# Side-chain changes in a nanobody modelled against a colicin D C-terminal domain-containing protein

The target is a bacterial colicin D C-terminal domain-containing protein.

Target sequence: MGAEGVFSKVAPATTKQLQKKFKHAEDFGVAGNYSPDNVKKFNLAVQNHLNAPGVKEISGTYRGSPVTFHTDASTGLTVIQNPNGSFLSGWKLNPQQLHHVLKDGKL

Starting nanobody, numbered sequentially along its chain: EVQLVESGGGLVQPGGSLRLSCAASGGTFSTYIMGWFRQAPGKEREFVAAILMGKGNTAYADSVKGRFTISADNSKNTAYLQMNSLKPEDTAVYYCAKLRFGGYNDWGQGTLVTVSS

Predicted complex (target, then binder):
Amino acid sequence: MGAEGVFSKVAPATTKQLQKKFKHAEDFGVAGNYSPDNVKKFNLAVQNHLNAPGVKEISGTYRGSPVTFHTDASTGLTVIQNPNGSFLSGWKLNPQQLHHVLKDGKL
Amino acid sequence: EVQLVESGGGLVQPGGSLRLSCAASGGTFSTYIMGWFRQAPGKEREFVAAILMGKGNTAYADSVKGRFTISADNSKNTAYLQMNSLKPEDTAVYYCAKLRFGGYNDWGQGTLVTVSS
Repeated sequence: MGAEGVFSKVAPATTKQLQKKFKHAEDFGVAGNYSPDNVKKFNLAVQNHLNAPGVKEISGTYRGSPVTFHTDASTGLTVIQNPNGSFLSGWKLNPQQLHHVLKDGKL
Repeated sequence: EVQLVESGGGLVQPGGSLRLSCAASGGTFSTYIMGWFRQAPGKEREFVAAILMGKGNTAYADSVKGRFTISADNSKNTAYLQMNSLKPEDTAVYYCAKLRFGGYNDWGQGTLVTVSS
């Protein structure tokens, strides 16, 4: 039999959006300055986060717009996904942000 | 296991209006994002609009802003897409979907909208 029928979760990201958000790449374990290789590492880390055990999917709002938060409650690491499925942003939430996401689905 | 049923498609002249419905069953929907996508022949499926069902926050693709309005009736677990000022470029099969891990995984079968003279 094939795998359990689970497809990898994805949040497609443009190079432009990854560059814009690269300031957060260190939170995802990508050290160093912006470069084409480090952007690829950042994108991979974002996509791997979506598939990591224990990451919660929370529908909510970011600055009033509908988004899905993909949050690891133990670390605060979060990927934010647009309604069209694409990557919006992500970073390690501070305790207040984490509380708001987990409780109210808001940033 | 969410089940989604689209309806309301049809043939309409340019400048006309249609309202699509997406009826959802098999769960509680006040905390979900429901989206509309469309796929024209030979093109990739593209995002149209989305609504956070319980709170009513919305998002739109630029190509439909000002012409389309997404809304919800939570008592009926139904999302609506009001499409005004329709253009031939809006011709497509319209799909509704519930947002899930890595994108939309729960799709309806689609409803055809044809905008033609």

All structures and all differences in binding described here come from computation, not from measurement.

(1) The change I33Q, in CDR1, is expected to weaken the complex with the target. In the starting design, the nanobody's Ile33 rests against target residues Ser59, Pro66 and Val67, whereas the mutant cannot be placed on the target with confidence. A flexible, polar glutamine is probably a poor substitute for a branched hydrocarbon on this partly nonpolar patch. The starting design remains the parent sequence.

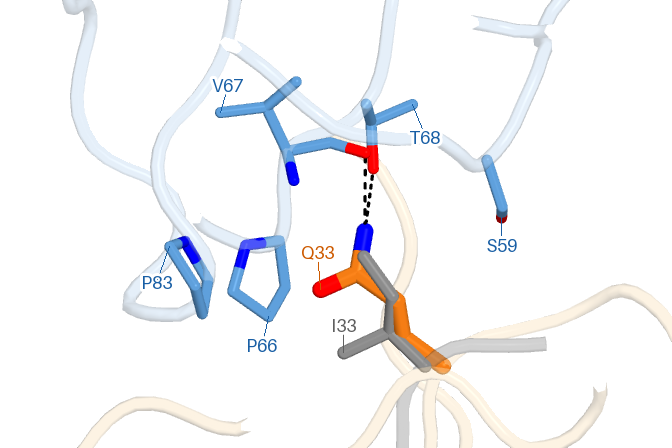
The I33Q change beside target Ser59, Pro66 and Val67, with the old side chain in gray, the new one in orange and target residues in blue. Here and below, any dashes link polar atoms that lie close in one sampled model; some don't hold up in repeat predictions, and the text doesn't count them.

(2) L52N, in CDR2, seems to diminish the predicted affinity. The nanobody's Leu52 lies against Ser59 and Gly60 on a target strand, and no reliable binding arrangement emerges with asparagine. Glycine leaves the strand's backbone accessible to a nonpolar side chain, and a shorter, polar amide may cover it less well.

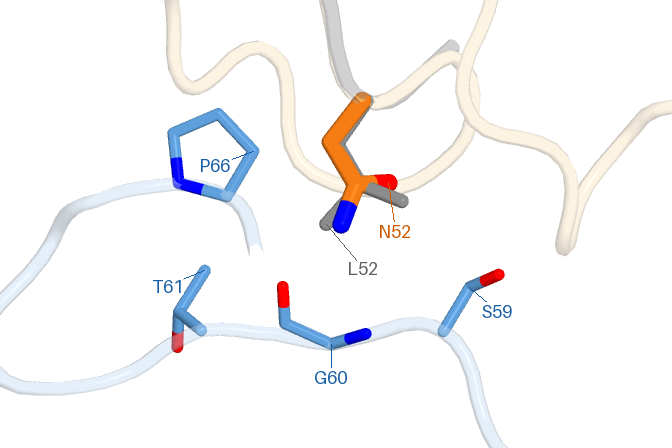
L52N, overlaid on the parent's pose, near target Ser59, Gly60, Thr61 and Pro66.

(3) All told, the L52Q mutant is predicted to bind the target more weakly. Glutamine reaches further than asparagine, yet the model again fails to settle on a complex. Length alone therefore seems insufficient to replace leucine's contact with target Ser59 and Gly60.

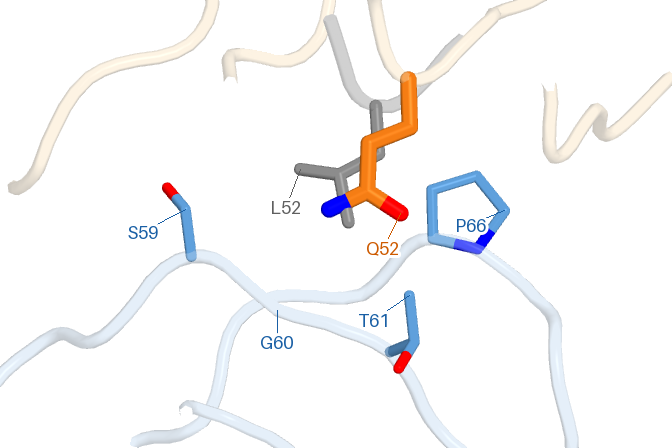
L52Q with target Ser59, Gly60, Thr61 and Pro66.

(4) Under N57L in CDR2, with F101Y and Y104F in CDR3, computed affinity for the target goes down. In the parent, Asn57 touches target Thr61 and hydrogen-bonds to the backbone of target Gly64. The nanobody's Phe101 bonds through its own backbone to target Glu57, while its Tyr104 both contacts target Pro83 and bonds to that residue's backbone. The mutant's placement is uncertain. Removing the amide at 57 and the hydroxyl at 104 could cost two hydrogen bonds, but no single change can be blamed.

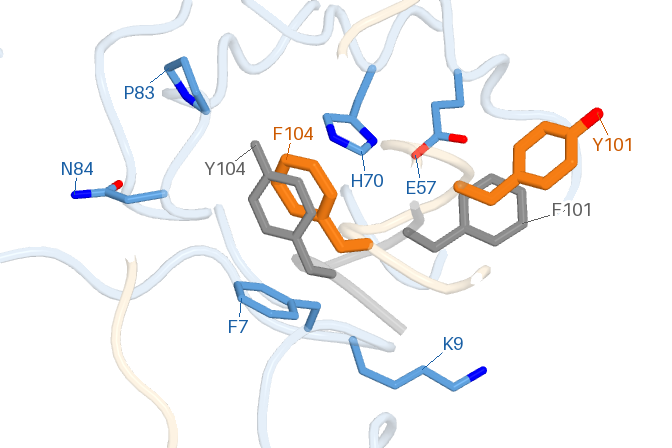
F101Y and Y104F among target Phe7, Lys9, Glu57, His70, Pro83 and Asn84.

(5) For the mutant combining F101I, G102L and Y104W, all in CDR3, we would expect binding to be weaker than the parent's. The nanobody's Gly102 only grazes target Lys9, Val10, His70 and Gln81, between the bonds made by its neighbors Phe101 and Tyr104. No dependable complex is modelled afterwards. Leucine might crowd this space or restrict the loop's backbone, although the two aromatic replacements could equally be responsible.

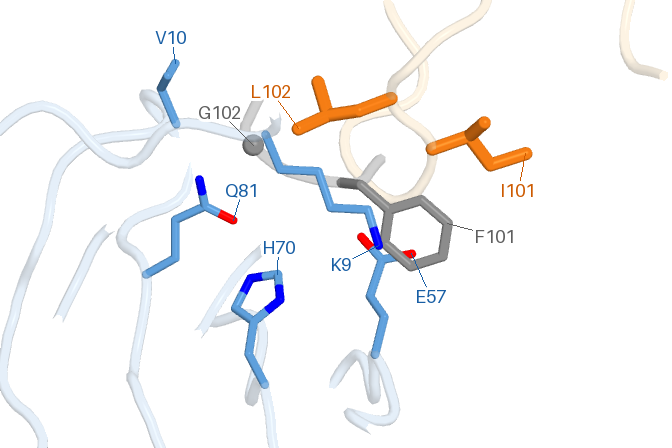
F101I and G102L, overlaid on the parent's pose, near target Lys9, Val10, Glu57, His70 and Gln81.

(6) A50V, in CDR2, is expected to weaken the complex. The methyl group of the nanobody's Ala50 meets the ring of target Pro83, and the valine mutant has no well-defined position on the target. Since both residues are nonpolar, valine's extra bulk is the likelier difficulty.

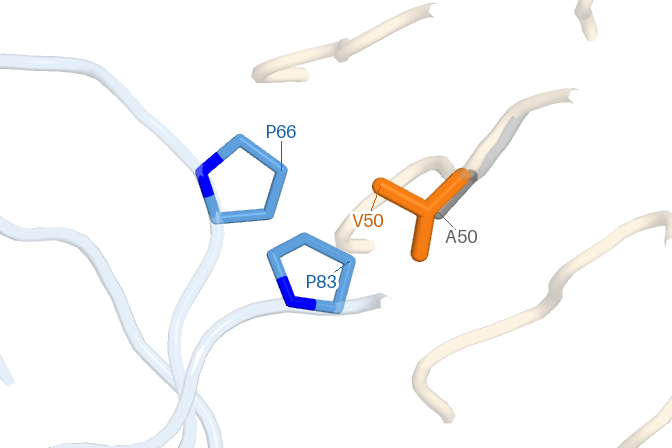
A50V, overlaid on the parent's pose, with target Pro66 and Pro83.

(7) Together, I33M, A50G and L52M seem to diminish the modelled affinity. The three original residues cover target Ser59, Gly60, Pro66, Val67 and Pro83, and their replacements yield no convincing complex. The methionines keep nonpolar character but give up branching, while glycine removes the methyl group facing target Pro83. A looser fit is plausible, though the contributions cannot be separated.

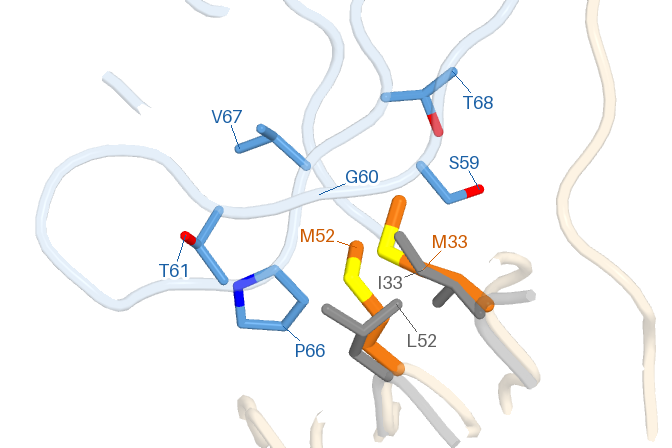
I33M and L52M, overlaid on the parent's pose, beside target Ser59, Gly60, Pro66 and Val67.

(8) Overall, the mutant carrying T31D, L52Y and F101L is predicted to bind more weakly. In the parent, Thr31 of CDR1 only brushes target Ser59, Leu52 sits on target Ser59 and Gly60, and Phe101 makes its backbone bond to target Glu57. How the mutant would bind is unresolved. Tyrosine may be too large at position 52, but the new charge at 31 and the lost ring at 101 confound that reading.

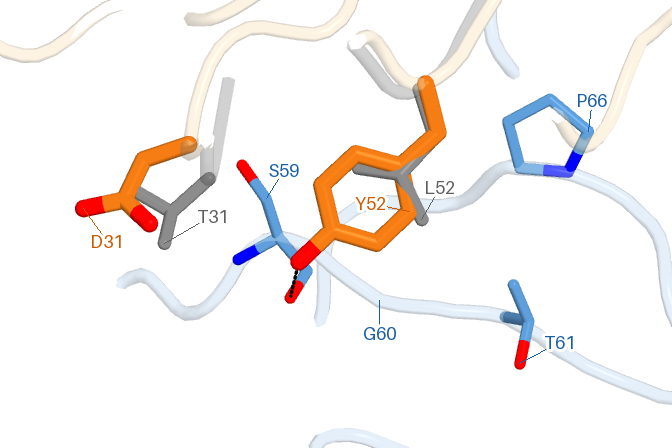
L52Y and T31D near target Ser59, Gly60, Thr61 and Pro66.

(9) Under L99S, in CDR3, predicted affinity rises sharply. The nanobody's Leu99 makes only glancing contact with target Thr68 and Pro83, whereas serine forms a hydrogen bond to target Ser59. The nanobody's Asn57 also comes to rest against target Pro66. In this setting, a small hydroxyl with a partner appears to be worth more than a loosely engaged hydrocarbon. This mutant becomes the parent sequence.

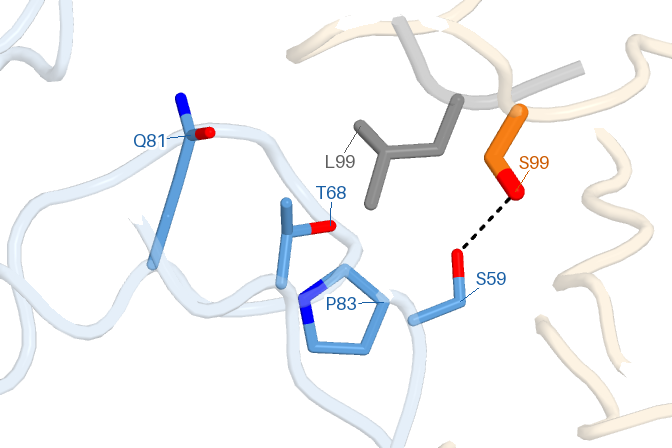
L99S among target Ser59, Thr68, Gln81 and Pro83.

(10) For the L52W mutant, we would expect much weaker binding than for the new parent. Leucine's contact with target Ser59 and Gly60 gives way to a complex that cannot be modelled with any assurance. Tryptophan is also hydrophobic, so the likely problem is fitting its broad, rigid ring against the strand.

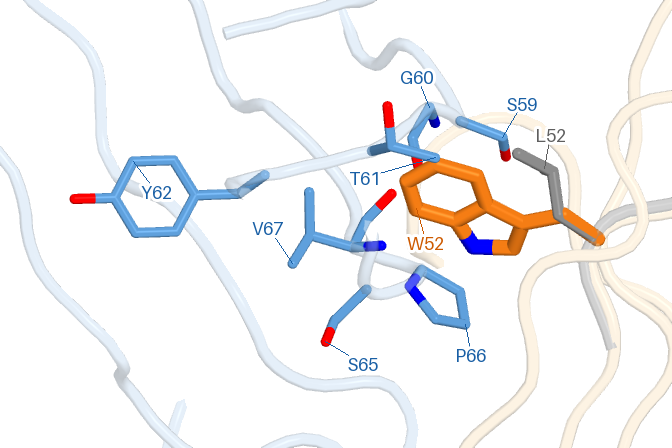
L52W, overlaid on the parent's pose, near target Ser59, Gly60, Thr61, Tyr62 and Pro66.

(11) T31N, S99L and G103R together are expected to strengthen the complex. Glycine at CDR3 position 103 has no lasting contact, but arginine reaches the backbone of target Ser8 and hydrogen-bonds to it. Asn31, like the threonine before it, only skims target Ser59. Restoring Leu99 trades the bond to target Ser59 for a light touch on target Thr68, and the nanobody's Asn57 leaves target Pro66. Elsewhere in CDR3, the backbones of Phe101 and Gly102 gain bonds to target Glu57 and Gln81, respectively, and Tyr104 gains contact with target Pro83. Better anchoring of this loop may outweigh the lost serine bond, though arginine is not tested alone. All three changes pass into the parent sequence.

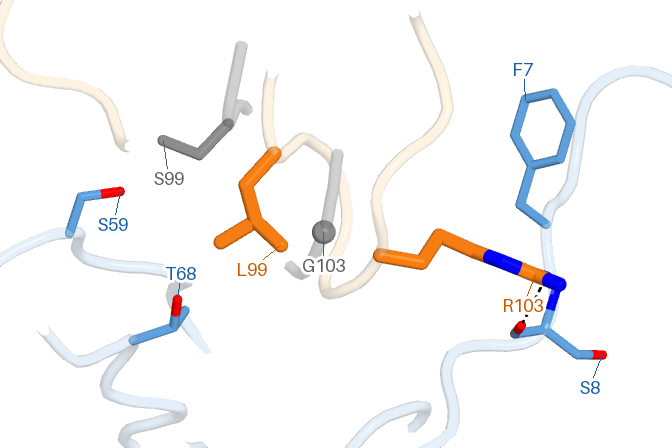
G103R and S99L with target Phe7, Ser8, Ser59 and Thr68.

(12) S30G, in CDR1, seems to enhance the predicted affinity. Neither serine nor glycine holds a steady contact with the target here, although the nanobody's Arg103 now also lies against target Val10. Glycine's backbone freedom might let the loops settle differently, but local contacts do not explain the gain. The change is carried into the parent sequence.

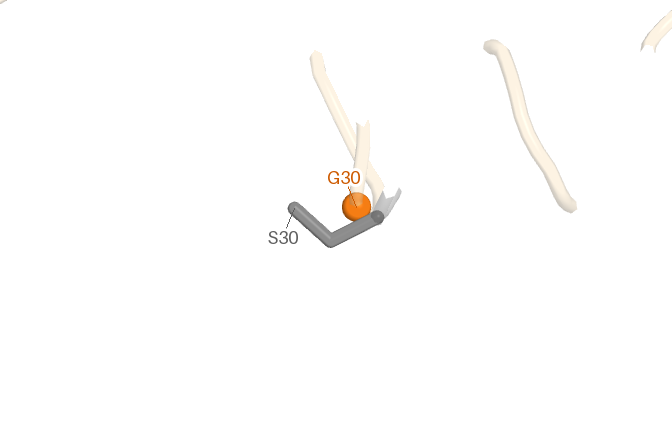
S30G, with no target residue close enough to be drawn.

(13) On balance, the L52I mutant is predicted to bind far more weakly. Isoleucine keeps the contact with target Gly60 but exchanges target Ser59 for Pro66. The nanobody's Asn57 also meets that proline, while its Ile33 loses contact with it. Because leucine and isoleucine are isomers, the result points to shape: branching nearer the backbone apparently disturbs the fit of neighboring side chains.

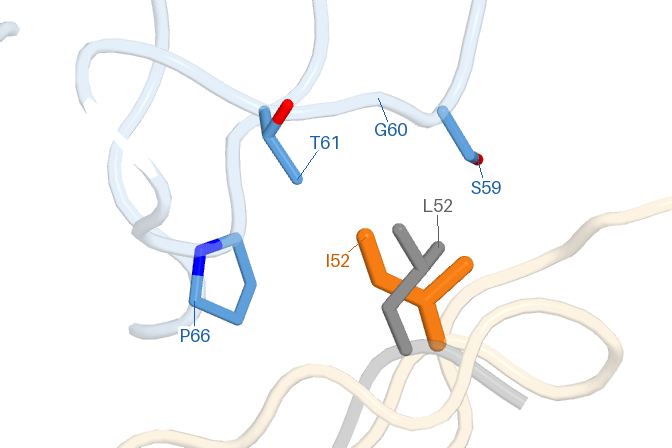
L52I beside target Ser59, Gly60, Thr61 and Pro66.

(14) Under Y104V, computed affinity goes down. Tyrosine's hydrogen bond to the backbone of target Pro83 disappears, valine finds no stable contact, and the nanobody shifts on the target. Its Ile33, Ala50 and Asn57 gain contacts with target Ser59, Pro83 and Pro66, respectively. However, its Leu99 leaves target Thr68, and its Gly102 loses backbone bonds to target Glu57 and Gln81. Tyrosine's reach and hydroxyl thus appear to help hold CDR3 in place.

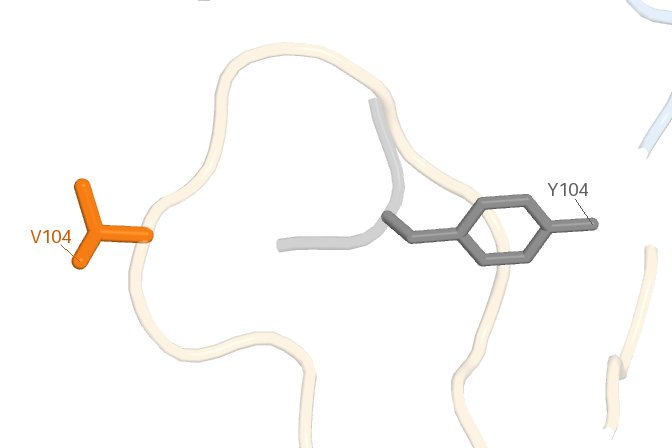
Y104V, with the parent overlaid on the mutant's pose and no target residue close enough to be drawn.

(15) For the I33V mutant, we would expect binding to fall below the parent's. The nanobody's Ile33 presses on target Pro66, whereas valine makes only faint contact with target Ser59, Val67 and Thr68. Valine keeps the branching and nonpolar character but is one carbon shorter, which seems enough to lose the proline.

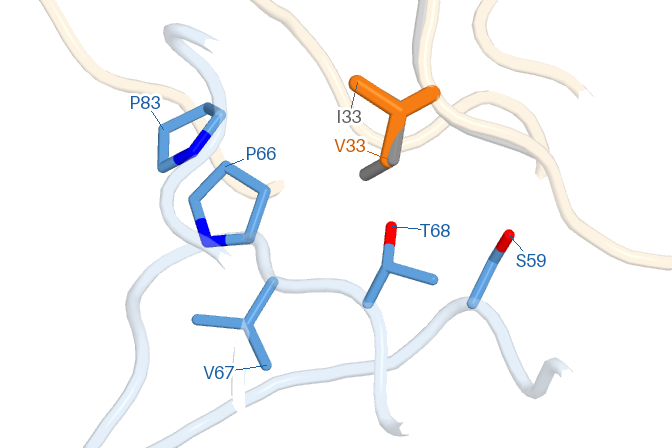
I33V among target Ser59, Pro66, Val67 and Thr68.

(16) The combination of N31S, I33P and Y104E is expected to weaken the complex greatly. It replaces the nanobody residues that graze target Ser59, contact target Pro66 and bond to target Pro83, and no credible binding arrangement remains. Proline could distort CDR1, and glutamate is ill suited to donating a hydrogen bond as tyrosine can. Positions 33 and 104 are each sensitive when changed alone, but their shares here are unknown.

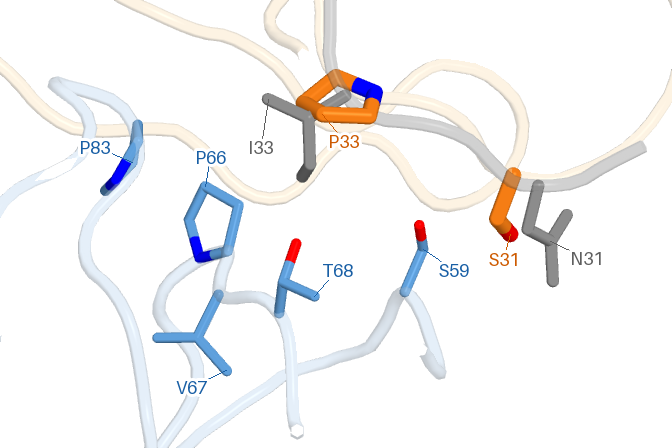
I33P and N31S near target Ser59, Pro66, Val67 and Thr68.

(17) L52A seems to diminish the predicted affinity severely. Alanine gives up leucine's contacts with target Ser59 and Gly60 and scarcely reaches target Pro66. The nanobody's Asn57 gains contact with target Gly64, but its Arg103 loses target Val10. A methyl group is presumably too small to cover the strand, and the parent sequence is retained.

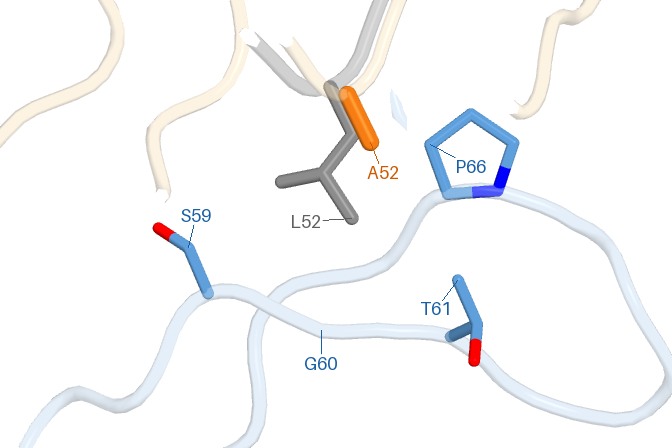
L52A with target Ser59, Gly60, Thr61 and Pro66.

The best design is mutant 12, which differs from the start by S30G, T31N and G103R. It is predicted to bind far more strongly than the starting nanobody, and its interface is modelled with confidence.

Final sequence: EVQLVESGGGLVQPGGSLRLSCAASGGTFGNYIMGWFRQAPGKEREFVAAILMGKGNTAYADSVKGRFTISADNSKNTAYLQMNSLKPEDTAVYYCAKLRFGRYNDWGQGTLVTVSS

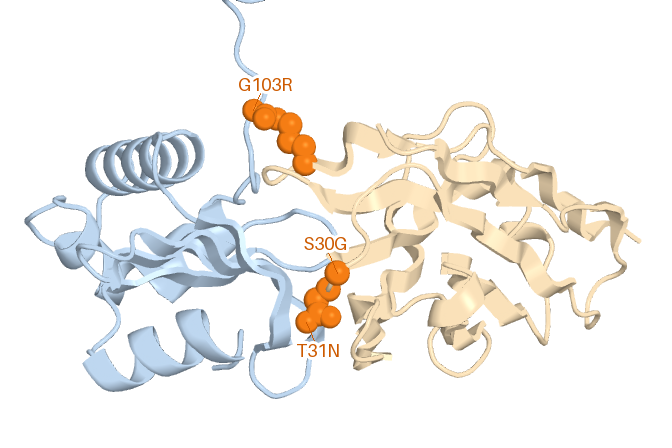
The whole final complex, with the target in pale blue, the nanobody in pale orange and the side chains that differ from the start as orange spheres.

The predictions favor closely fitted nonpolar side chains over the target's Ser59, Gly60 and Pro66. Nanobody position 52 prefers leucine, since polar, larger, smaller and differently branched replacements all fare worse. Position 33 prefers isoleucine, which reaches target Pro66, and position 50 does better with alanine than with valine. Around them, the nanobody's Asn57 meets target Thr61 and bonds to the backbone of Gly64, its Ala59 contacts target Pro66 and Pro83, and its framework Phe47 covers target Pro83 and Asn84. None of these last three is changed alone, so their requirements are less certain.

In CDR3, the predictions favor a set of hydrogen bonds involving the backbone of one partner or the other. The backbone of Phe101 engages target Glu57, and that of Gly102 engages target Glu57 and Gln81. A long hydrogen-bond donor, arginine, at 103 reaches target Ser8 and Val10, while tyrosine at 104 bonds to target Pro83. Position 99 can offer serine to target Ser59 or leucine to target Thr68, although serine is untested alongside Arg103. Glycine is favored at 30, for reasons that remain unclear. The changes to avoid are replacing Leu52, shortening Ile33 or making it polar, enlarging Ala50, and removing the tyrosine at 104.